The starting design was a 90-residue minibinder of three helices, set against a Mor transcription activator domain-containing protein from Eubacteriales. All structures and changes in binding described here were computed, not measured.

Target: MRYVRAQEILPAELLRELQQYVDGAYLYIPRKAENRLAWGQRTNSKAEIVHRNREIFQRAQGGESAAQLAEAYYLTEKTIRRILLEERRRGSGQ

Starting design: MSEKELIEILIQALNYLIAALNVPLESPEEEEEVLAYASLAAARIAFVKRERRGLADTSLLDRAIAPFEAAQARIRARLREFRERRRRSQ

Structure prediction before any mutation:
């Protein structure tokens, strides 16, 4: 499998401009499957899922349908509806 | 939010997009991996698109939107091709 690098997503000049705003090497994705899984587990923390679900809720409040959100977030409509119900309950104190 | 903070969030989204594009996508488990990475990237991109409107100068972030959306489209195309291959093999 060919490894996809950041330069294949962003023009090199744009990538350099973005990197000037941050320090260190932050574009590291392991190539081996076992390393990808471990890396993914560290980055798919509960906090990151909470942030995603809040964004989904805000967009639903702005008028996007469950179908639109499912397409946008790579989820099923059933999952979107569950997320929206859970976020509504958190906001209502129930 | 500051421009620097939004750029950091966008870099996190880039890492998720790179991860998604580097999954071989040859099994249902790998499909789930791609969907998870793509979903987290989508959340970050949407957040940056919304919050950048509070900045005085958005030119750098605006230039990044189209390439990020193109990467999202690449991931969607890969998922469609995978699902088509599976359907034909069933």
């Amino acid at each position: 499998m060919r490894y996809v690098r950041a330069q294949e997503i962003l023009p090199a000049e744009l990538l350099r401009e973005l990197q000037q705003y941050v320090d260190g090497a932050y574009l590291y994705i392991p190539r081996k499957a076992e390393n990808r899984l471990a890396w993914g587990q560290r980055t798919n923390s509960k906090a990151e899922i909470v942030h995603r679900n809040r964004e989904i809720f805000q967009r639903a409040q702005g008028g996007e349908s469950a179908a639109q959100l499912a397409e946008a977030y790579y989820l099923t409509e059933k999952t979107i509806r569950r997320i929206l119900l859970e976020e509504r309950r958190r906001g209502s104190g129930q | 939010m500051s421009e620097k903070e939004l750029i950091e969030i966008l870099i996190q989204a880039l890492n998720y997009l790179i991860a998604a594009l580097n999954v071989p996508l040859e099994s249902p488990e790998e499909e789930e991996e791609v969907l998870a990475y793509a979903s987290l990237a989508a959340a970050r991109i949407a957040f940056v698109k919304r919050e950048r409107r509070g900045l005085a100068d958005t030119s750098l972030l605006d230039r990044a939107i189209a390439p990020f959306e193109a990467a999202q489209a690449r991931i969607r195309a890969r998922l469609r091709e995978f699902r088509e291959r599976r359907r034909r093999s069933q």

The binder's first helix laid Ile7, Ile11, Leu14, Ile18 and Leu21 along a largely hydrophobic stretch of the target that included Val4, Ile9, Leu10, Leu18 and Tyr21. Its second helix crossed a more polar surface around the target's Glu48 and Arg52. The third ran from the target's Glu17 and Leu10 to Tyr74. Each round edited the template, meaning the best design up to that point.

## Round 1: Phe68Tyr

Applied to the template, Phe68Tyr was predicted to be binding-neutral. Both rings, on the third helix, rested against the target's Leu10, so the added hydroxyl apparently offered that hydrophobic contact little. The template kept Phe68.

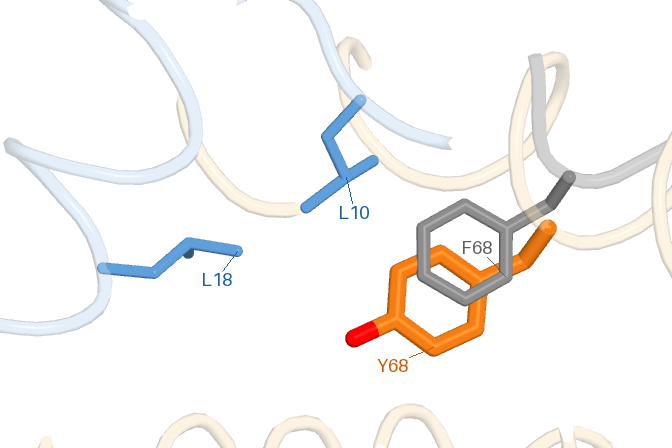
Phe68Tyr near the target's Leu10 and Leu18, with the old side chain gray, the new one orange and target residues blue. The close-ups each come from a single predicted structure, whose polar contacts are dashed; the discussion ignores those that don't recur across predictions.

## Round 2: Leu35Met/Arg44Ser

Set against the template, the Leu35Met/Arg44Ser variant showed superior predicted binding. On the second helix, methionine took over leucine's contact with the target's Tyr74. Serine gave up arginine's salt bridge to the target's Glu48 and found no lasting partner in this model.

Flexible methionine may have fitted the aromatic ring better, or the long arginine may have cost more to hold in place than it returned. Neither edit was tested alone, and both went into the new template.

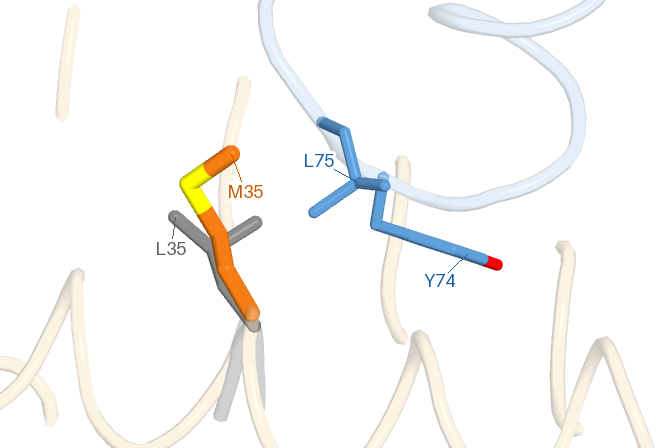
Leu35Met, shown with the target's Tyr74 and Leu75.

## Round 3: Ala43Asp

Modelled binding after Ala43Asp was far worse than the template's. Alanine, midway along the second helix, had nestled against the target's Arg52 and Tyr73. Aspartate left Tyr73 but formed a salt bridge with Arg52 and a hydrogen bond with the target's Asn44.

Those bonds looked attractive, but a carboxylate is costly to strip of water, and the target's acidic Glu48 lay nearby. The charge probably outweighed the new contacts, and the edit was dropped.

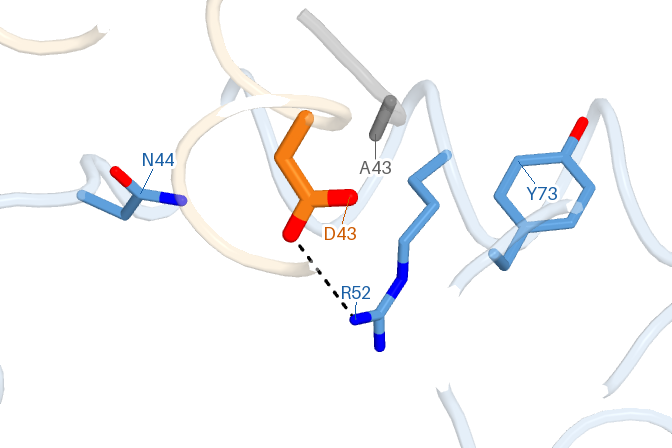
Ala43Asp among the target's Asn44, Arg52 and Tyr73.

## Round 4: Leu17Lys

Relative to the template, Leu17Lys seemed to disfavor complex formation in the model. Both side chains, on the first helix, only grazed the target's Ile9, so direct contacts explained little. A charge beside the hydrophobic face may have disturbed the binder's own packing. Leu17 stayed.

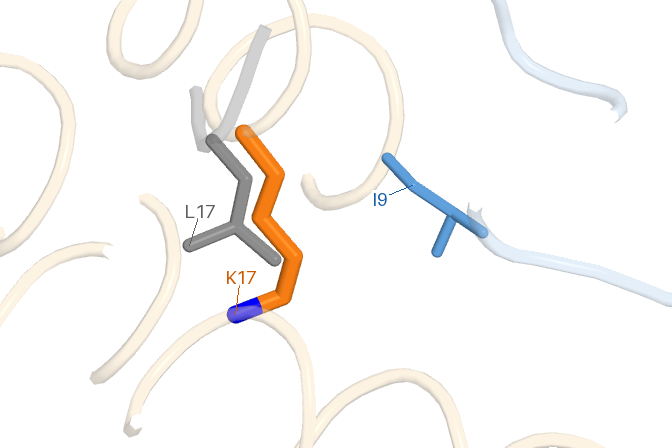
Leu17Lys beside the target's Ile9.

## Round 5: Ala43Thr

When Ala43Thr was introduced, predicted binding improved. Where alanine had met the target's Arg52 and Tyr73, threonine fitted against Asn44, Glu48 and Arg52. The binder's Leu40 also gained contact with the target's Thr43.

Like aspartate, threonine came with the loss of hydrogen bonds from the binder's Tyr16 and Ser39 to the target's Glu48 and Arg52, so those losses could not explain the opposite outcomes. More likely, the site welcomed a little extra bulk without a negative charge. This variant became the template.

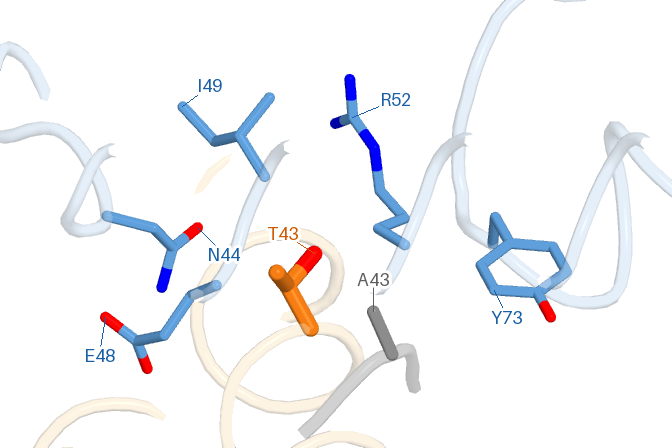
Ala43Thr with the target's Asn44, Glu48, Ile49, Arg52 and Tyr73.

## Round 6: Ile18Val

Ile18Val was predicted to be neutral for binding the target. Valine preserved isoleucine's contacts from the first helix to the target's Ala6 and Ile29, suggesting that the extra carbon was dispensable. The template was unchanged.

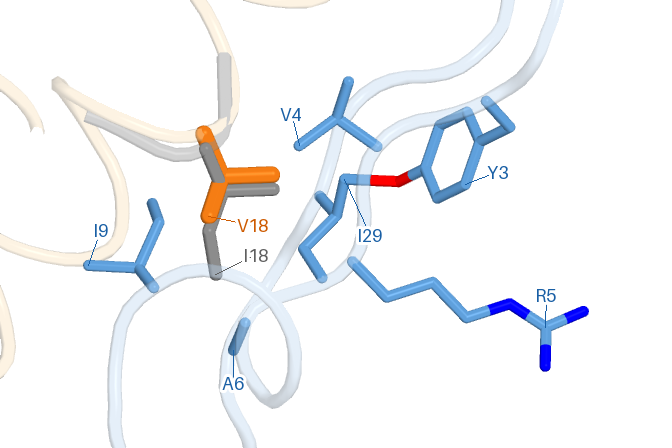
Ile18Val and its target neighbors, including Ala6, Ile9 and Ile29.

## Round 7: Ser39Asn

Ser39Asn neither favored nor disfavored computed binding. Asparagine retained serine's hydrogen bond from the second helix to the backbone of the target's Tyr73 and its contact with Tyr74, while also reaching Leu75. Either small polar side chain seemed adequate, and Ser39 remained.

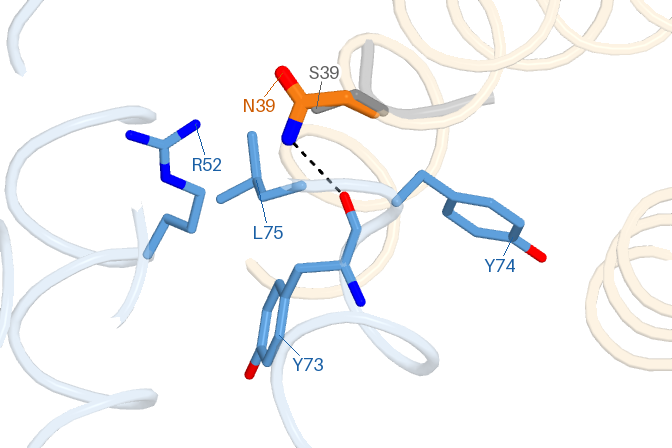
Ser39Asn near the target's Arg52, Tyr73, Tyr74 and Leu75.

## Round 8: Leu14His/Ala36Ser

The Leu14His/Ala36Ser variant was inferior to the template in predicted binding. Leu14 had sat against the target's Ile9 and Leu10, whereas histidine held only Leu10. Farther along the first helix, the binder's Ile18 and Leu21 lost the target's Ala6 and Ile9. On the second helix, serine gave up alanine's faint touch on the target's Gly40.

A polar ring in a hydrophobic patch was the likelier cause, though the pairing left that unproven. Neither edit was kept.

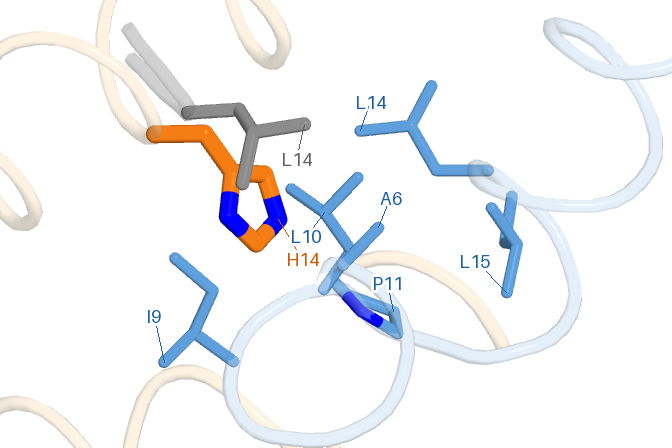
Leu14His amid target residues including Ile9, Leu10 and Leu14.

## Round 9: Pro24Lys/Glu30Pro

Expected binding after Pro24Lys/Glu30Pro was on par with the template's. In the loop after the first helix, proline had brushed the target's Met1 and Arg36, and lysine merely brushed Ala33. Proline at binder position 30 removed a salt bridge to the target's Arg36. These peripheral contacts appeared to matter little in combination, and the template stood.

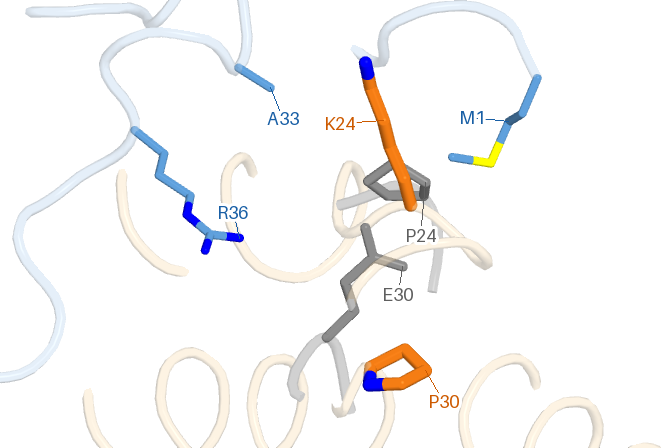
Pro24Lys/Glu30Pro with the target's Met1, Ala33 and Arg36.

## Round 10: Glu8Gln

In the model, Glu8Gln seemed to leave complex formation unaffected. Glutamate, early in the first helix, had no persistent contact in this template, and glutamine only skimmed the target's Tyr21 and Val22. The charge probably had little to act on, and Glu8 stayed.

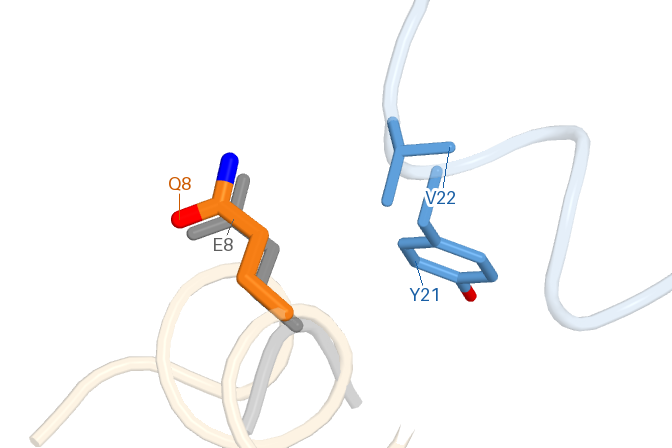
Glu8Gln beside the target's Tyr21 and Val22.

## Round 11: Leu21Thr

Introducing Leu21Thr left predicted binding essentially unchanged. Leucine, at the end of the first helix, had spanned the target's Val4 and Ile9, while the shorter threonine reached only Val4. The third helix traded some contacts for others, including a new hydrogen bond from the binder's Arg74 to the backbone of the target's Ile9, which may have compensated. The edit was not adopted.

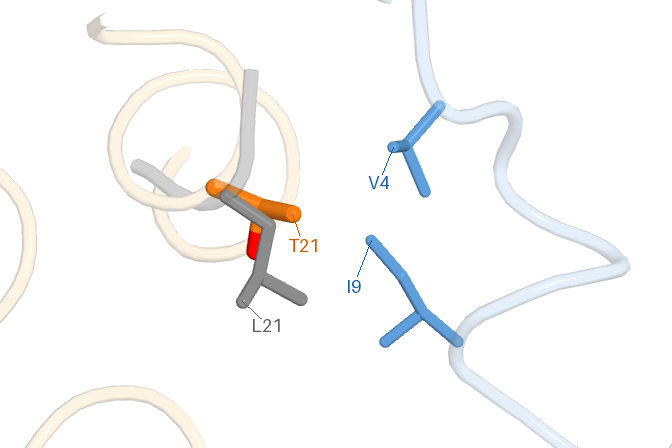
Leu21Thr with the target's Val4 and Ile9.

## Round 12: Ser39Tyr/Phe47Trp

Ser39Tyr/Phe47Trp was predicted to be highly detrimental to binding. Tyrosine abandoned serine's contacts with the target's Tyr73 backbone and Tyr74, turning to Leu75 and a hydrogen bond with Arg52. Phe47 had covered the target's Ala47, Glu48 and His51, but tryptophan met only Glu48.

The binder's Glu33 and Tyr37 also lost their bonds to the target's Arg36, as though the added bulk had displaced the second helix. Either edit could have been responsible, and both were discarded.

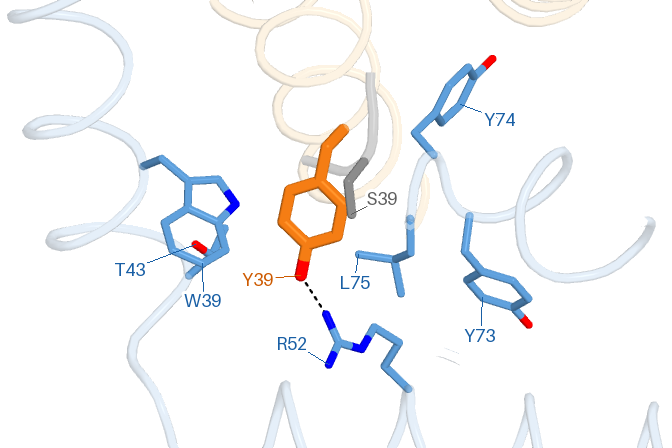
Ser39Tyr among target residues including Arg52, Tyr73, Tyr74 and Leu75.

## Round 13: Ile7Val

Applied to the template, Ile7Val came out binding-neutral in the prediction. Valine still reached the target's Leu18 and Tyr21 from the first helix, so a smaller branched hydrophobe apparently sufficed. The template retained Ile7.

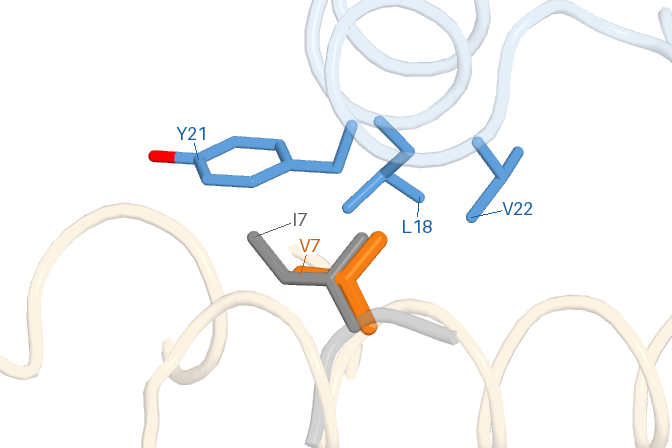
Ile7Val facing the target's Leu18, Tyr21 and Val22.

## Round 14: Ser39Phe/Gln72Met

Compared with the template, Ser39Phe/Gln72Met had markedly inferior predicted binding. Ser39 had hydrogen-bonded to the backbone of the target's Tyr73, and Gln72, on the third helix, had made a backbone hydrogen bond with the target's Tyr74. The variant could not be placed reliably on the target, so its contacts were unknown.

Together with round 12, this hinted that binder position 39 lacked room for an aromatic ring, although neither ring was tested alone. The pair was set aside.

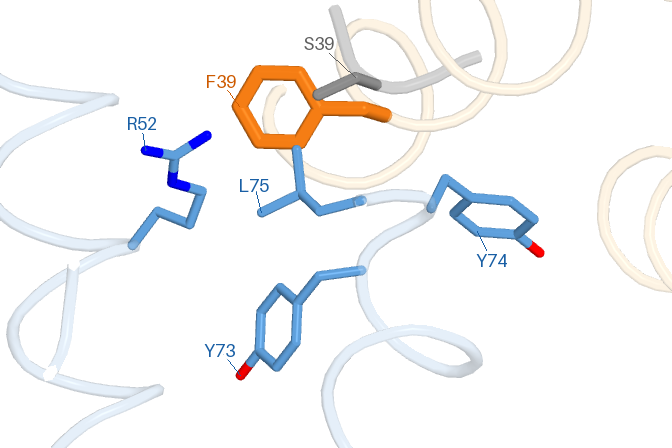
Ser39Phe with the target's Arg52, Tyr73, Tyr74 and Leu75.

## Round 15: Asn15Ser/Ile18Met

Computed binding after Asn15Ser/Ile18Met was level with the template's. Asparagine had leaned on the target's Trp39, whereas serine hydrogen-bonded to the backbone of its Tyr28. Methionine kept isoleucine's contacts with the target's Ala6 and Ile29 and extended to Arg5 and Pro30. Meanwhile, the binder's Tyr16 and Tyr37 lost contacts around the target's Trp39, perhaps cancelling any gain. Neither edit was carried forward.

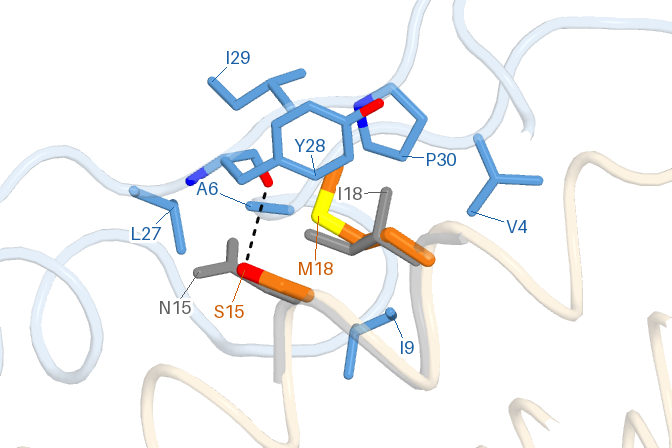
Asn15Ser/Ile18Met near target residues including Ala6, Tyr28, Ile29 and Pro30.

## Round 16: Phe47Thr/Arg50Lys

Phe47Thr/Arg50Lys seemed to strongly disfavor formation of the modelled complex. Threonine replaced phenylalanine's broad contact with the target's Ala47, Glu48 and His51 with a hydrogen bond to His51. Arg50 had also rested on that histidine, while lysine formed a salt bridge with the target's Glu55 and a hydrogen bond with Gln58.

The new polar bonds plausibly could not repay the lost packing at this end of the second helix, though the two edits could not be separated. Both were dropped.

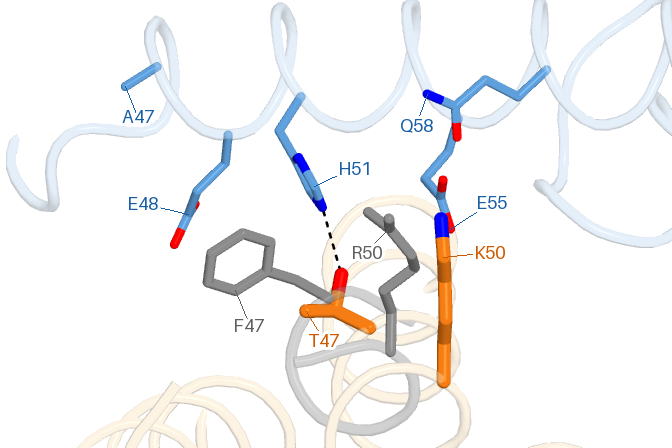
Phe47Thr/Arg50Lys with the target's Ala47, Glu48, His51, Glu55 and Gln58.

## Round 17: Leu40His

With Leu40His introduced, expected binding was about the same. Histidine kept leucine's contact with the target's Thr43 and the backbone hydrogen bond with its Asn44, and also lay against that asparagine. This polar target loop seemed to accept either side chain from the second helix. Leu40 remained.

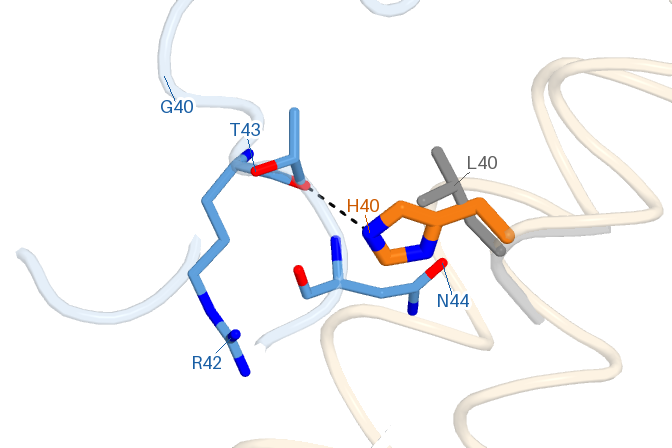
Leu40His beside the target's Gly40, Arg42, Thr43 and Asn44.

## Round 18: Ala38Gly

Ala38Gly was predicted to be beneficial for binding. Alanine had pressed on the target's Tyr74 from the second helix, while glycine scarcely met it. The binder's Ile75 now reached that ring, and its Leu14 and Asn15 gained the target's Leu27, although hydrogen bonds from Ser39 and Arg76 to the target's Tyr73 and Tyr74 were lost.

Glycine usually destabilizes a helix, but removing the methyl group may have let the target's ring settle more comfortably between the second and third helices. The edit was kept.

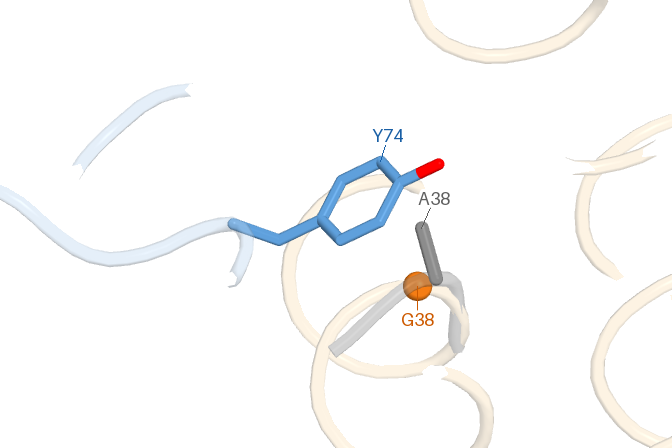
Ala38Gly next to the target's Tyr74.

## The resulting design

The best design carried Leu35Met/Ala38Gly/Ala43Thr/Arg44Ser, all on the second helix. Its predicted binding was far better than that of the starting design, and its interface was modelled with confidence. In this model, the binder's Ser44 hydrogen-bonded to the target's Asn44 and Glu48.

Final design: MSEKELIEILIQALNYLIAALNVPLESPEEEEEVMAYGSLAATSIAFVKRERRGLADTSLLDRAIAPFEAAQARIRARLREFRERRRRSQ

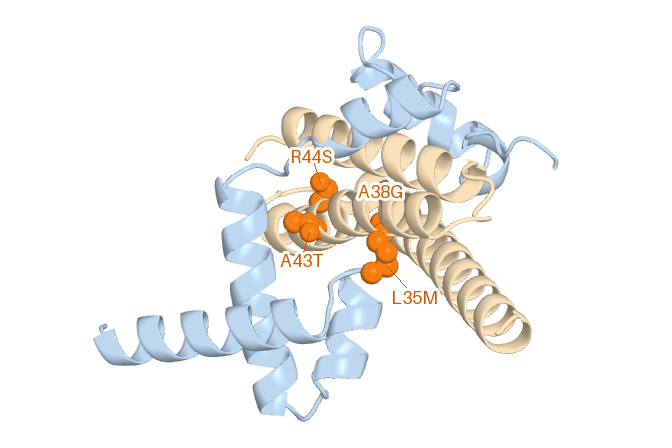
The final complex, with the target pale blue, the binder pale orange and side chains that differ from the start as orange spheres.

## What this target wants

The predictions favored a hydrophobic first-helix face, with binder positions 7, 11, 14, 18 and 21 covering the target's patch around Ile9, Leu18 and Leu27. Valine sufficed at 7 or 18 and threonine at 21, but lysine at 17 was disfavored, as was histidine at 14 in a paired edit. The binder's Tyr16 and Tyr37 lay against the target's Trp39, while Leu60 and Phe68 extended the hydrophobic cover from the third helix.

Around the target's Tyr74, the models preferred glycine at binder position 38, with Met35, Ile75 and Leu79 surrounding the ring. Position 39 accepted serine or asparagine, whereas both variants with an aromatic ring there fared much worse.

Facing the target's Asn44, Glu48 and Arg52, the predictions favored a small, uncharged threonine at binder position 43 and strongly disfavored aspartate. Serine served at 44, and Phe47 looked worth preserving, though that evidence came from paired edits. Across this polar surface, a close fit appeared to count for more than an added salt bridge.